A nanobody against an ANR family transcriptional regulator

The surface our nanobody covers has two parts: a loop near the target's amino terminus, rich in lysine and arginine, and a helical face where hydrophobic side chains lie among charged ones. The target is an ANR family transcriptional regulator from Pasteurellaceae, possibly just one domain of it.

Here is the target: MCKGRKMEMNYKELSGLAREVERAGDLSYAASVWHKAAGKAKKEANKQWAVRRAAFCERWCGRIEKEKNNDGAVVTTR

And here is the starting nanobody: QLQLVESGGGLVQPGGSLRLSCEASGFTLSSYSIGWYRQAPGKQRELVAFIFRDGNTMYADSVKGRFTISRDNAKNTVYLQMNSLRPEDTAIYYCAALIADDYTIYAYWGKGTPVTVSS

Predicted structure:
């Protein structure tokens, strides 16, 4: 047992982080964390949930970019 | 070698305040995303507050408005100011520095600092 070594985050830790990042509105980062959570899932249902959440975050991240482009002249830089 | 040392825990009455510190040695904290986590007996470790490298913060719903995470780059230290403490905040509080690769996120954990909120 090695004290002070880095430890892989498990599904609950990764999905918890992803949920909070998603709620905070950083959908690009949230999608990345959801994909990592999917890779750590032991139950297929958890894996499928994480994959669907990642896809949702990716889709809405692109929608935010599209709405920014549609509102072009009035949208401030992020 | 990365090392994180938490301090500032203790016994406090409900409604009280504590300020936790997480001091890093062997690396620069501002180059990492830093989280405060807590673990109550018999429960899984849960995220409490998080500060990104760019300084943006986020909080678990259970602590929003009561807890504040902050960073002092000159002191290489991250703080958790805990106000309006409740018995359900009783836990061991851990600081974690996060590093990601393509597949997962790794955490360097501190030793933990116990917080007890009780009459």
């Amino acid at each position: 047992m090695c004290k002070g070594r880095k430890m892989e985050m498990n599904y609950k830790e990764l999905s918890g982080l992803a949920r909070e990042v998603e709620r905070a509105g950083d959908l690009s980062y949230a999608a990345s964390v959801w994909h990592k959570a999917a890779g750590k899932a032991k139950k297929e249902a958890n894996k499928q949930w994480a994959v669907r959440r990642a896809a949702f975050c990716e889709r809405w991240c692109g929608r935010i970019e599209k709405e920014k482009n549609n509102d072009g002249a009035v949208v401030t830089t992020r | 070698q990365l090392q994180l040392v938490e301090s500032g825990g203790g016994l406090v009455q409900p409604g009280g305040s504590l300020r936790l510190s997480c001091e890093a040695s062997g690396f620069t904290l501002s180059s990492y995303s830093i989280g405060w986590y807590r673990q109550a007996p018999g429960k899984q470790r849960e995220l409490v507050a998080f500060i990104f490298r760019d300084g943006n913060t986020m909080y678990a719903d259970s602590v929003k408005g009561r807890f504040t995470i902050s960073r002092d780059n000159a002191k290489n230290t991250v703080y958790l100011q805990m106000n309006s403490l409740r018995p359900e905040d009783t836990a061991i509080y851990y600081c974690a520095a996060l590093i990601a690769d393509d597949y997962t996120i790794y955490a360097y954990w501190g030793k933990g600092t116990p917080v007890t909120v009780s009459s």

Every structure and outcome we discuss is computed rather than measured, and real binding may differ. Numbering runs sequentially along each chain, with no antibody scheme.

At the start, the binder's CDR3 loop pairs backbone to backbone with target Met7 and Met9, while CDR2 and nearby framework residues cover the helices. Each round alters the current lead, the best binder so far, and only improvements carry forward.

We begin with p.Tyr108Arg, at a CDR3 tyrosine resting against target Lys6. This variant is predicted to be a far weaker binder than the current lead. It has no reliable bound structure, though repulsion from the positively charged loop could contribute in this background.

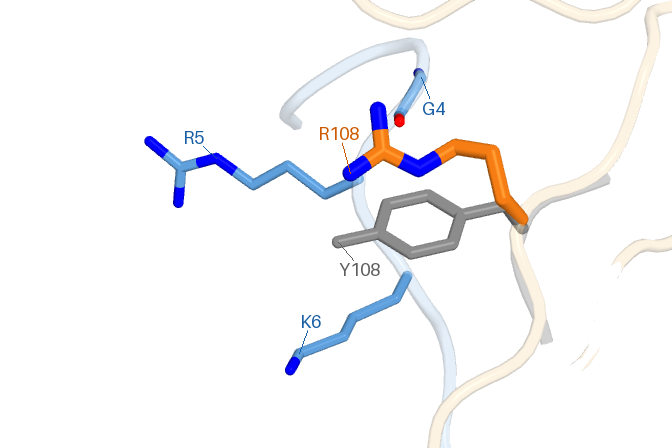
Here p.Tyr108Arg is overlaid on the earlier pose, with the old side chain gray, the new one orange, and target Gly4, Arg5 and Lys6 blue. These views use one predicted model apiece and draw its polar contacts as dashes; the description keeps to bonds found in a majority of the models.

Next, p.Thr104Tyr replaces a CDR3 threonine that grazes target Glu8, Met9, Leu14, Lys36 and Lys40. The prediction marks it as strongly affinity-reducing. Its contacts are uncertain, but a ring may be too bulky here.

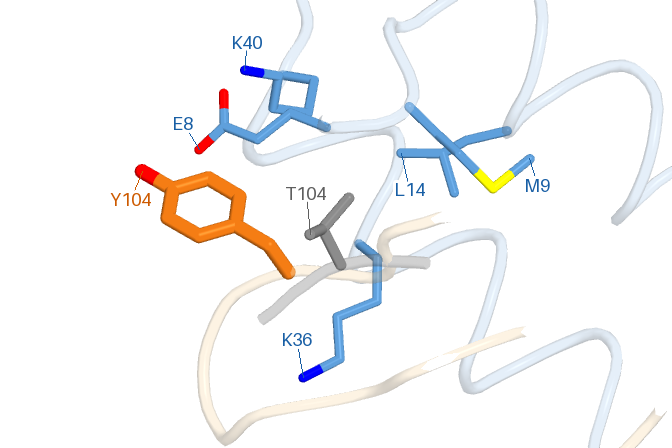
We see p.Thr104Tyr with target Glu8, Met9, Leu14, Lys36 and Lys40.

In CDR2, p.Phe52Trp enlarges a ring lying against target Tyr29. The computed call is essentially unchanged binding, so phenylalanine stays. Tryptophan keeps that contact and reaches target Val21, but binder Leu47 loses target Leu17, perhaps cancelling the gain.

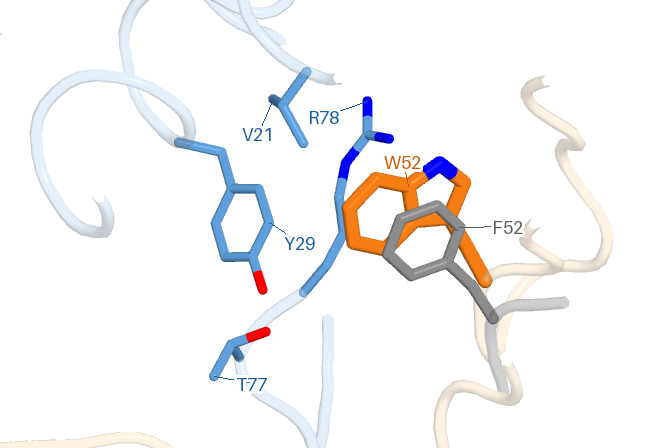
This is p.Phe52Trp near target Val21 and Tyr29.

Round four pairs p.Leu98Phe with p.Tyr108Glu, at CDR3 residues touching target Met9 and Lys6 respectively. Predicted binding goes down sharply. No dependable pose emerges, and we cannot separate the two effects.

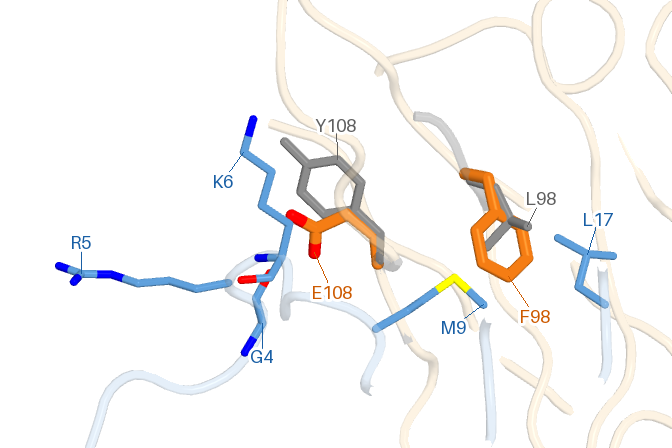
Both p.Leu98Phe and p.Tyr108Glu are overlaid on the earlier pose, near target Arg5, Lys6, Met9 and Leu17.

Now take p.Phe52Thr with p.Tyr106Leu. The phenylalanine meets target Tyr29, and the CDR3 tyrosine lies along target Lys6, Met7 and Glu8. Together they are expected to make the nanobody far less potent at binding. Its placement is unresolved, but losing two aromatic surfaces plausibly costs packing.

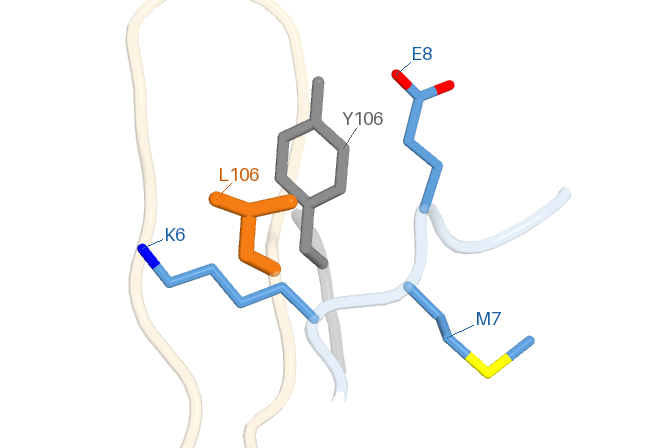
Of the pair, p.Tyr106Leu is shown with target Lys6, Met7 and Glu8.

The substitution p.Ile105Leu alters a CDR3 residue that hydrogen-bonds to the backbone of target Met9 and nestles among that methionine, Leu14, Val33 and Lys36. The variant is a weaker binder in the prediction, with no trustworthy pose. Both side chains are hydrophobic and equal in size, so branching probably matters.

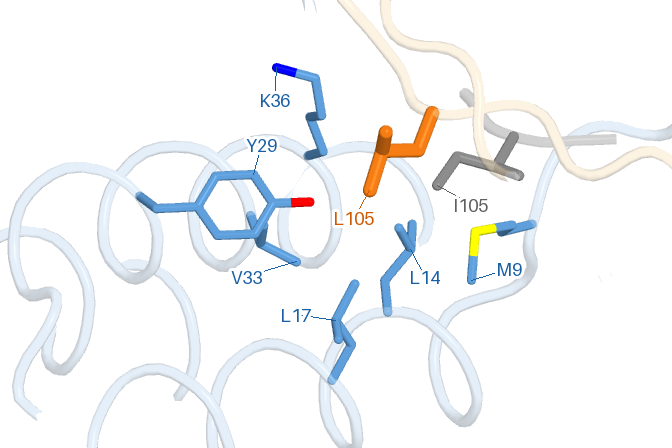
Target Met9, Leu14, Val33 and Lys36 surround p.Ile105Leu.

Round seven combines p.Met58Trp, where CDR2 touches target Glu20 and Val21, with p.Tyr106Leu, beside target Lys6 through Glu8. The pair is modelled as strongly affinity-reducing, and its contacts cannot be assigned. Both leucine variants at 106 fare badly, but neither isolates that substitution.

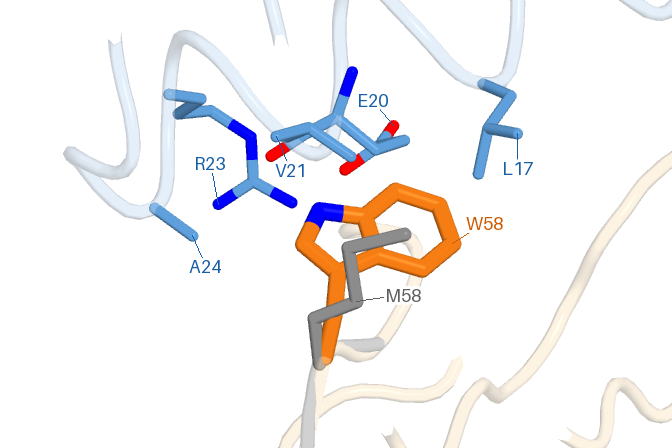
Here p.Met58Trp is laid onto the earlier pose, near target Glu20, Val21 and Ala24.

In CDR1, p.Leu29Ser changes a residue with no lasting target contact. The computed verdict is weakened binding, without a settled pose. Contacts do not explain this, although the leucine may support the nanobody's own loop.

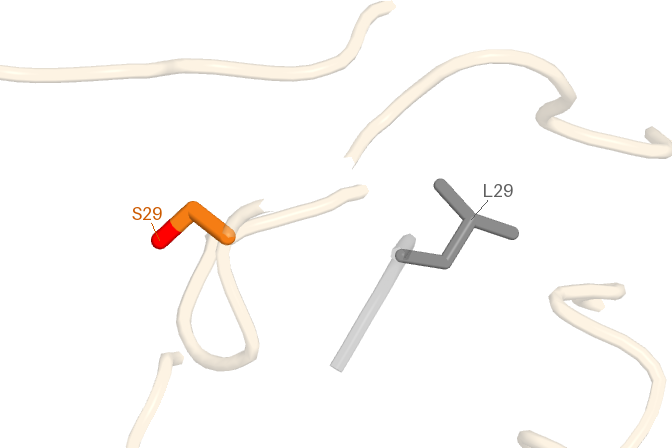
The overlay of p.Leu29Ser on the earlier pose has no target residue close enough to draw.

With p.Tyr106Phe, we remove just the hydroxyl from the ring along target Lys6, Met7 and Glu8. Predicted binding goes down. The complex is uncertain, but a polar tip may suit these charged surroundings.

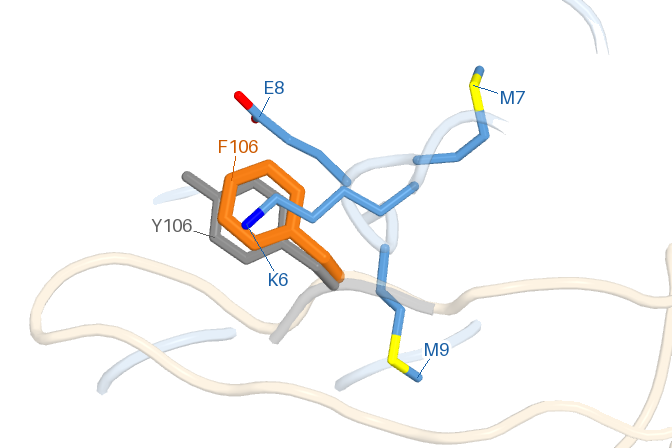
We see p.Tyr106Phe on the earlier pose, beside target Lys6 through Met9.

Round ten joins p.Met58Ile, over target Glu20 and Val21, to p.Leu98Asp, against target Met9. These are expected to leave the nanobody less potent at binding. There is no reliable structure; a charge beside methionine could be costly, but neither substitution is tested alone.

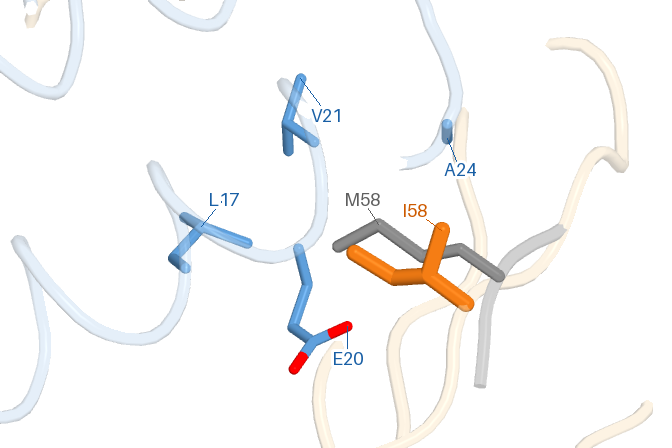
Of this pair, p.Met58Ile appears with target Leu17, Glu20, Val21 and Ala24.

On its own, p.Leu98Ile shifts a branch in the side chain touching target Met9. This is predicted to be a much weaker binder. With no clear pose, we can only infer that leucine's shape matters beyond its hydrophobicity.

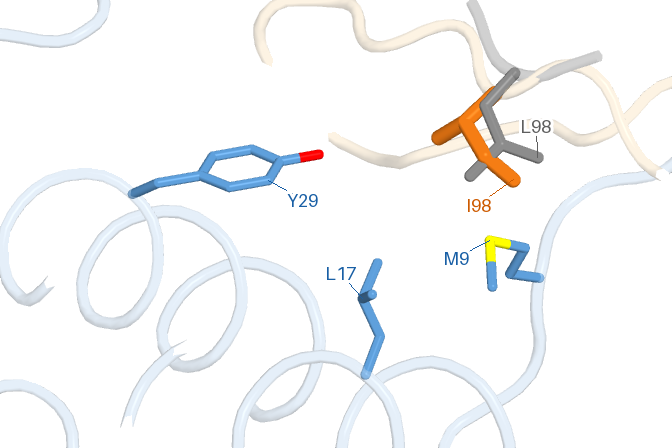
This is p.Leu98Ile with target Met9, Leu17 and Tyr29.

Next comes p.Ala100Asp, at a CDR3 alanine that only brushes target Lys36. The prediction marks it as affinity-enhancing, and it becomes the current lead. Aspartate forms a salt bridge with that lysine and both touches and hydrogen-bonds to target Tyr29. Binder Trp109 also gains a backbone hydrogen bond with target Arg5. The carboxylate probably helps by engaging polar partners that a methyl group cannot.

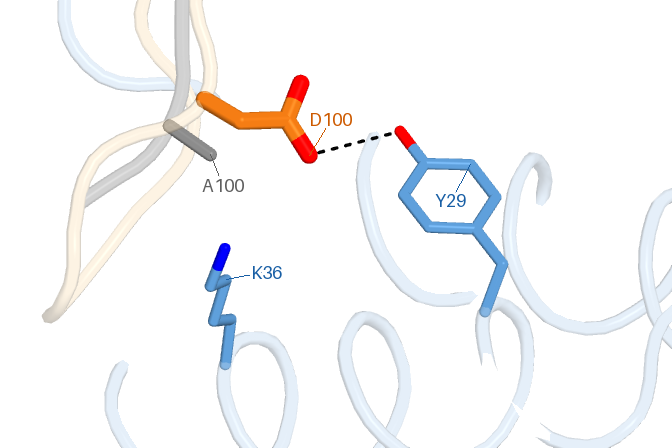
Target Tyr29 and Lys36 are drawn beside p.Ala100Asp.

On this background we revisit p.Ile105Leu, amid target Met9, Leu14, Val33 and Lys36. The computed call is greatly weakened binding. Leucine keeps the backbone bond and hydrophobic partners but loses target Lys36, while binder Asp100 loses target Tyr29. Altered branching seems to disturb the neighbouring contacts too.

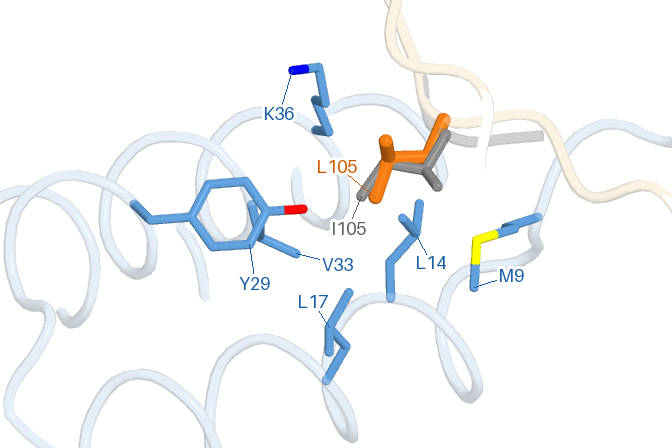
We see p.Ile105Leu among target Met9, Leu14, Tyr29, Val33 and Lys36.

We also return to p.Tyr108Arg, where the tyrosine now rests on target Arg5 and Lys6. Predicted binding goes up, and arginine joins Asp100 in the current lead. It touches target Gly4 and hydrogen-bonds to its backbone, although binder Trp109 loses its bond to target Arg5. Only Asp100 distinguishes this from round one, so perhaps it anchors CDR3 or offsets the added charge.

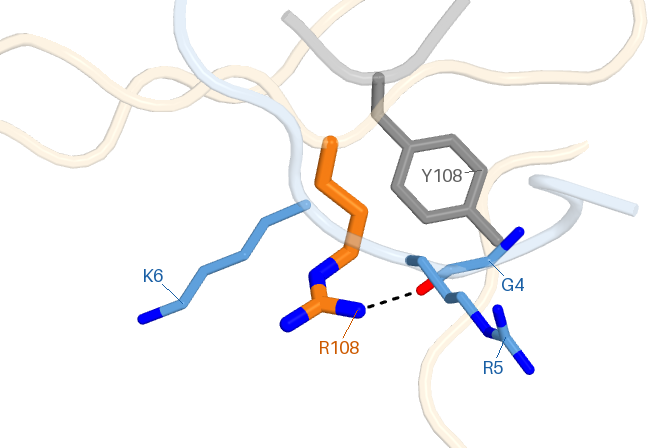
Here p.Tyr108Arg sits by target Gly4, Arg5 and Lys6.

Round fifteen combines p.Thr104Glu, at a threonine now against target Glu8, with p.Arg108Tyr, at the arginine bonded to target Gly4. The pair is modelled as strongly affinity-reducing, with no dependable pose. It undoes the previous gain, and the longer glutamate may also crowd or repel target Glu8.

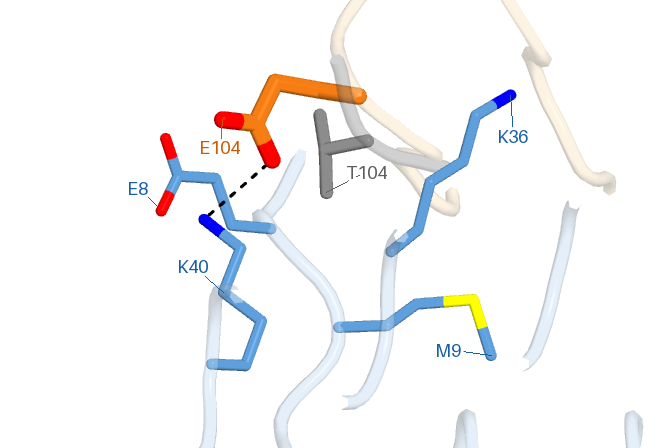
Of the two, p.Thr104Glu is shown with target Glu8, Met9, Lys36 and Lys40.

Now p.Tyr106Phe, along target Lys6 through Glu8, accompanies p.Arg108Tyr, beside target Gly4. This variant is predicted to bind more weakly than the current lead. Binder Phe106 loses target Met7, and Tyr108 returns to target Arg5 and Lys6 without the Gly4 bond. Either loss could contribute.

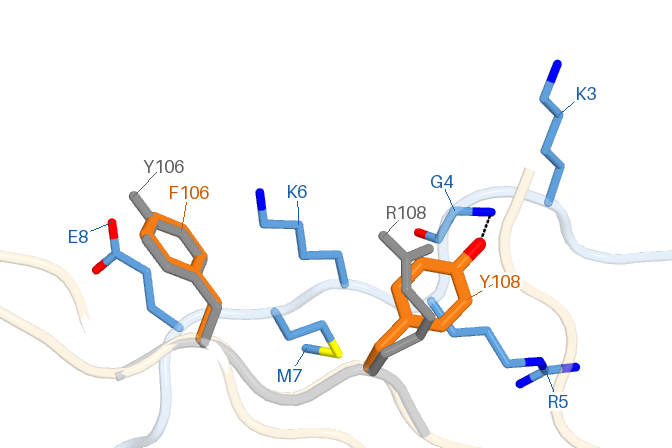
Both p.Tyr106Phe and p.Arg108Tyr appear along target Lys3 through Glu8.

The substitution p.Ala107Arg replaces a CDR3 alanine that pairs with the backbone of target Met7 and touches Met9. The prediction labels it severely affinity-reducing. Its placement is unclear, but a long, charged side chain may prevent the backbones from meeting.

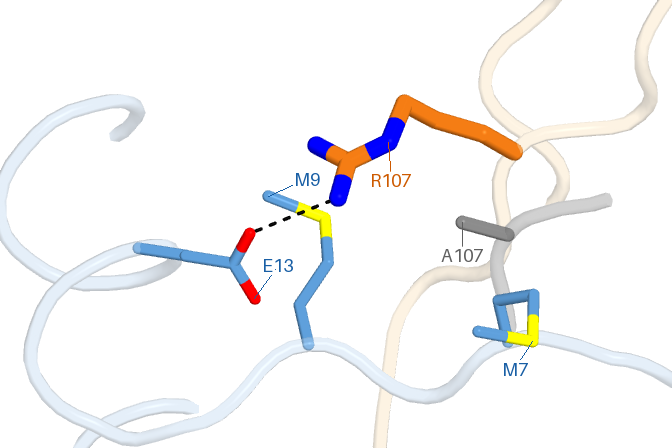
This is p.Ala107Arg near target Met7, Met9 and Glu13.

Consider p.Tyr106Phe alone, with Arg108 retained, again at the ring along target Lys6, Met7 and Glu8. The computed verdict is greatly weakened binding. Phenylalanine touches the same residues, so the contacts do not explain the apparent need for the hydroxyl.

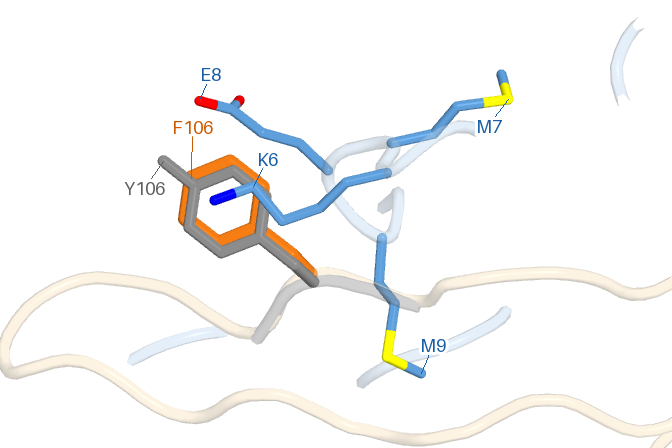
Target Lys6 through Met9 are drawn with p.Tyr106Phe.

Round nineteen pairs p.Ser33Asn, at a CDR1 serine without a steady partner, with p.Met58Ile, at a methionine now touching target Glu20, Val21 and Ala24. Predicted binding goes up, and both are kept. Asn33 grazes target Tyr29, while Ile58 retains target Glu20 and Val21. Elsewhere, binder Tyr37 meets target Glu13 and binder Arg108 meets target Lys6, though binder Asp61 nears the like charge of target Glu20. The interface may have settled differently, but neither substitution can take sole credit.

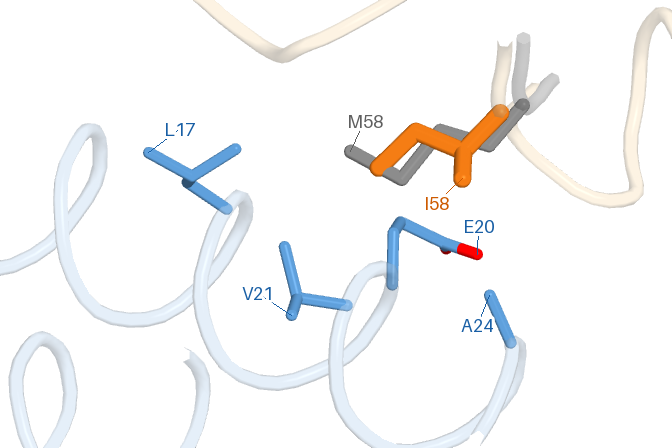
We see p.Met58Ile beside target Leu17, Glu20, Val21 and Ala24.

The best design in the series carries p.Ser33Asn, p.Met58Ile, p.Ala100Asp and p.Tyr108Arg. It is predicted to bind far better than the start, through a confidently modelled interface.

Its sequence is: QLQLVESGGGLVQPGGSLRLSCEASGFTLSSYNIGWYRQAPGKQRELVAFIFRDGNTIYADSVKGRFTISRDNAKNTVYLQMNSLRPEDTAIYYCAALIDDDYTIYARWGKGTPVTVSS

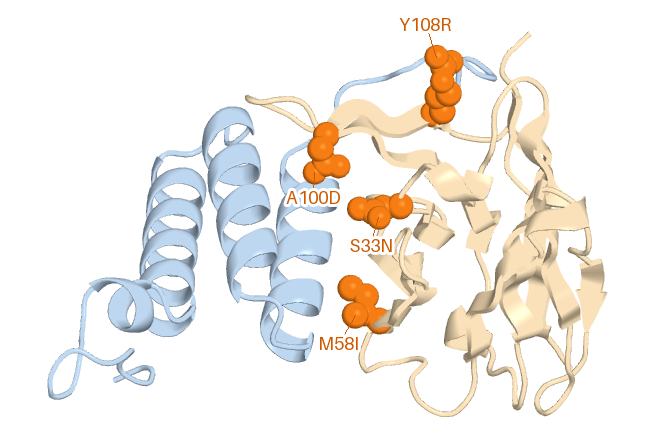
The whole complex shows the target in pale blue and the binder in pale orange, with side chains that differ from the start as orange spheres.

So what does this target want? The predictions favor a CDR3 whose positions 105 and 107 pair with the backbone of target Met9 and Met7, with isoleucine at 105 reaching the helices and a small alanine at 107. They favor tyrosine at 106, hydroxyl included, leucine at 98, and aspartate at 100 facing target Tyr29 and Lys36. With that aspartate present, they favor arginine at 108, reaching the backbone of target Gly4.

Over the helices, the preferred binder has an aromatic ring at 52, where tryptophan offers no advantage over phenylalanine, and isoleucine at 58 together with asparagine at 33. The predictions argue against large side chains at 104 or 107, serine in place of Leu29, and even seemingly conservative swaps at 98, 105 and 106.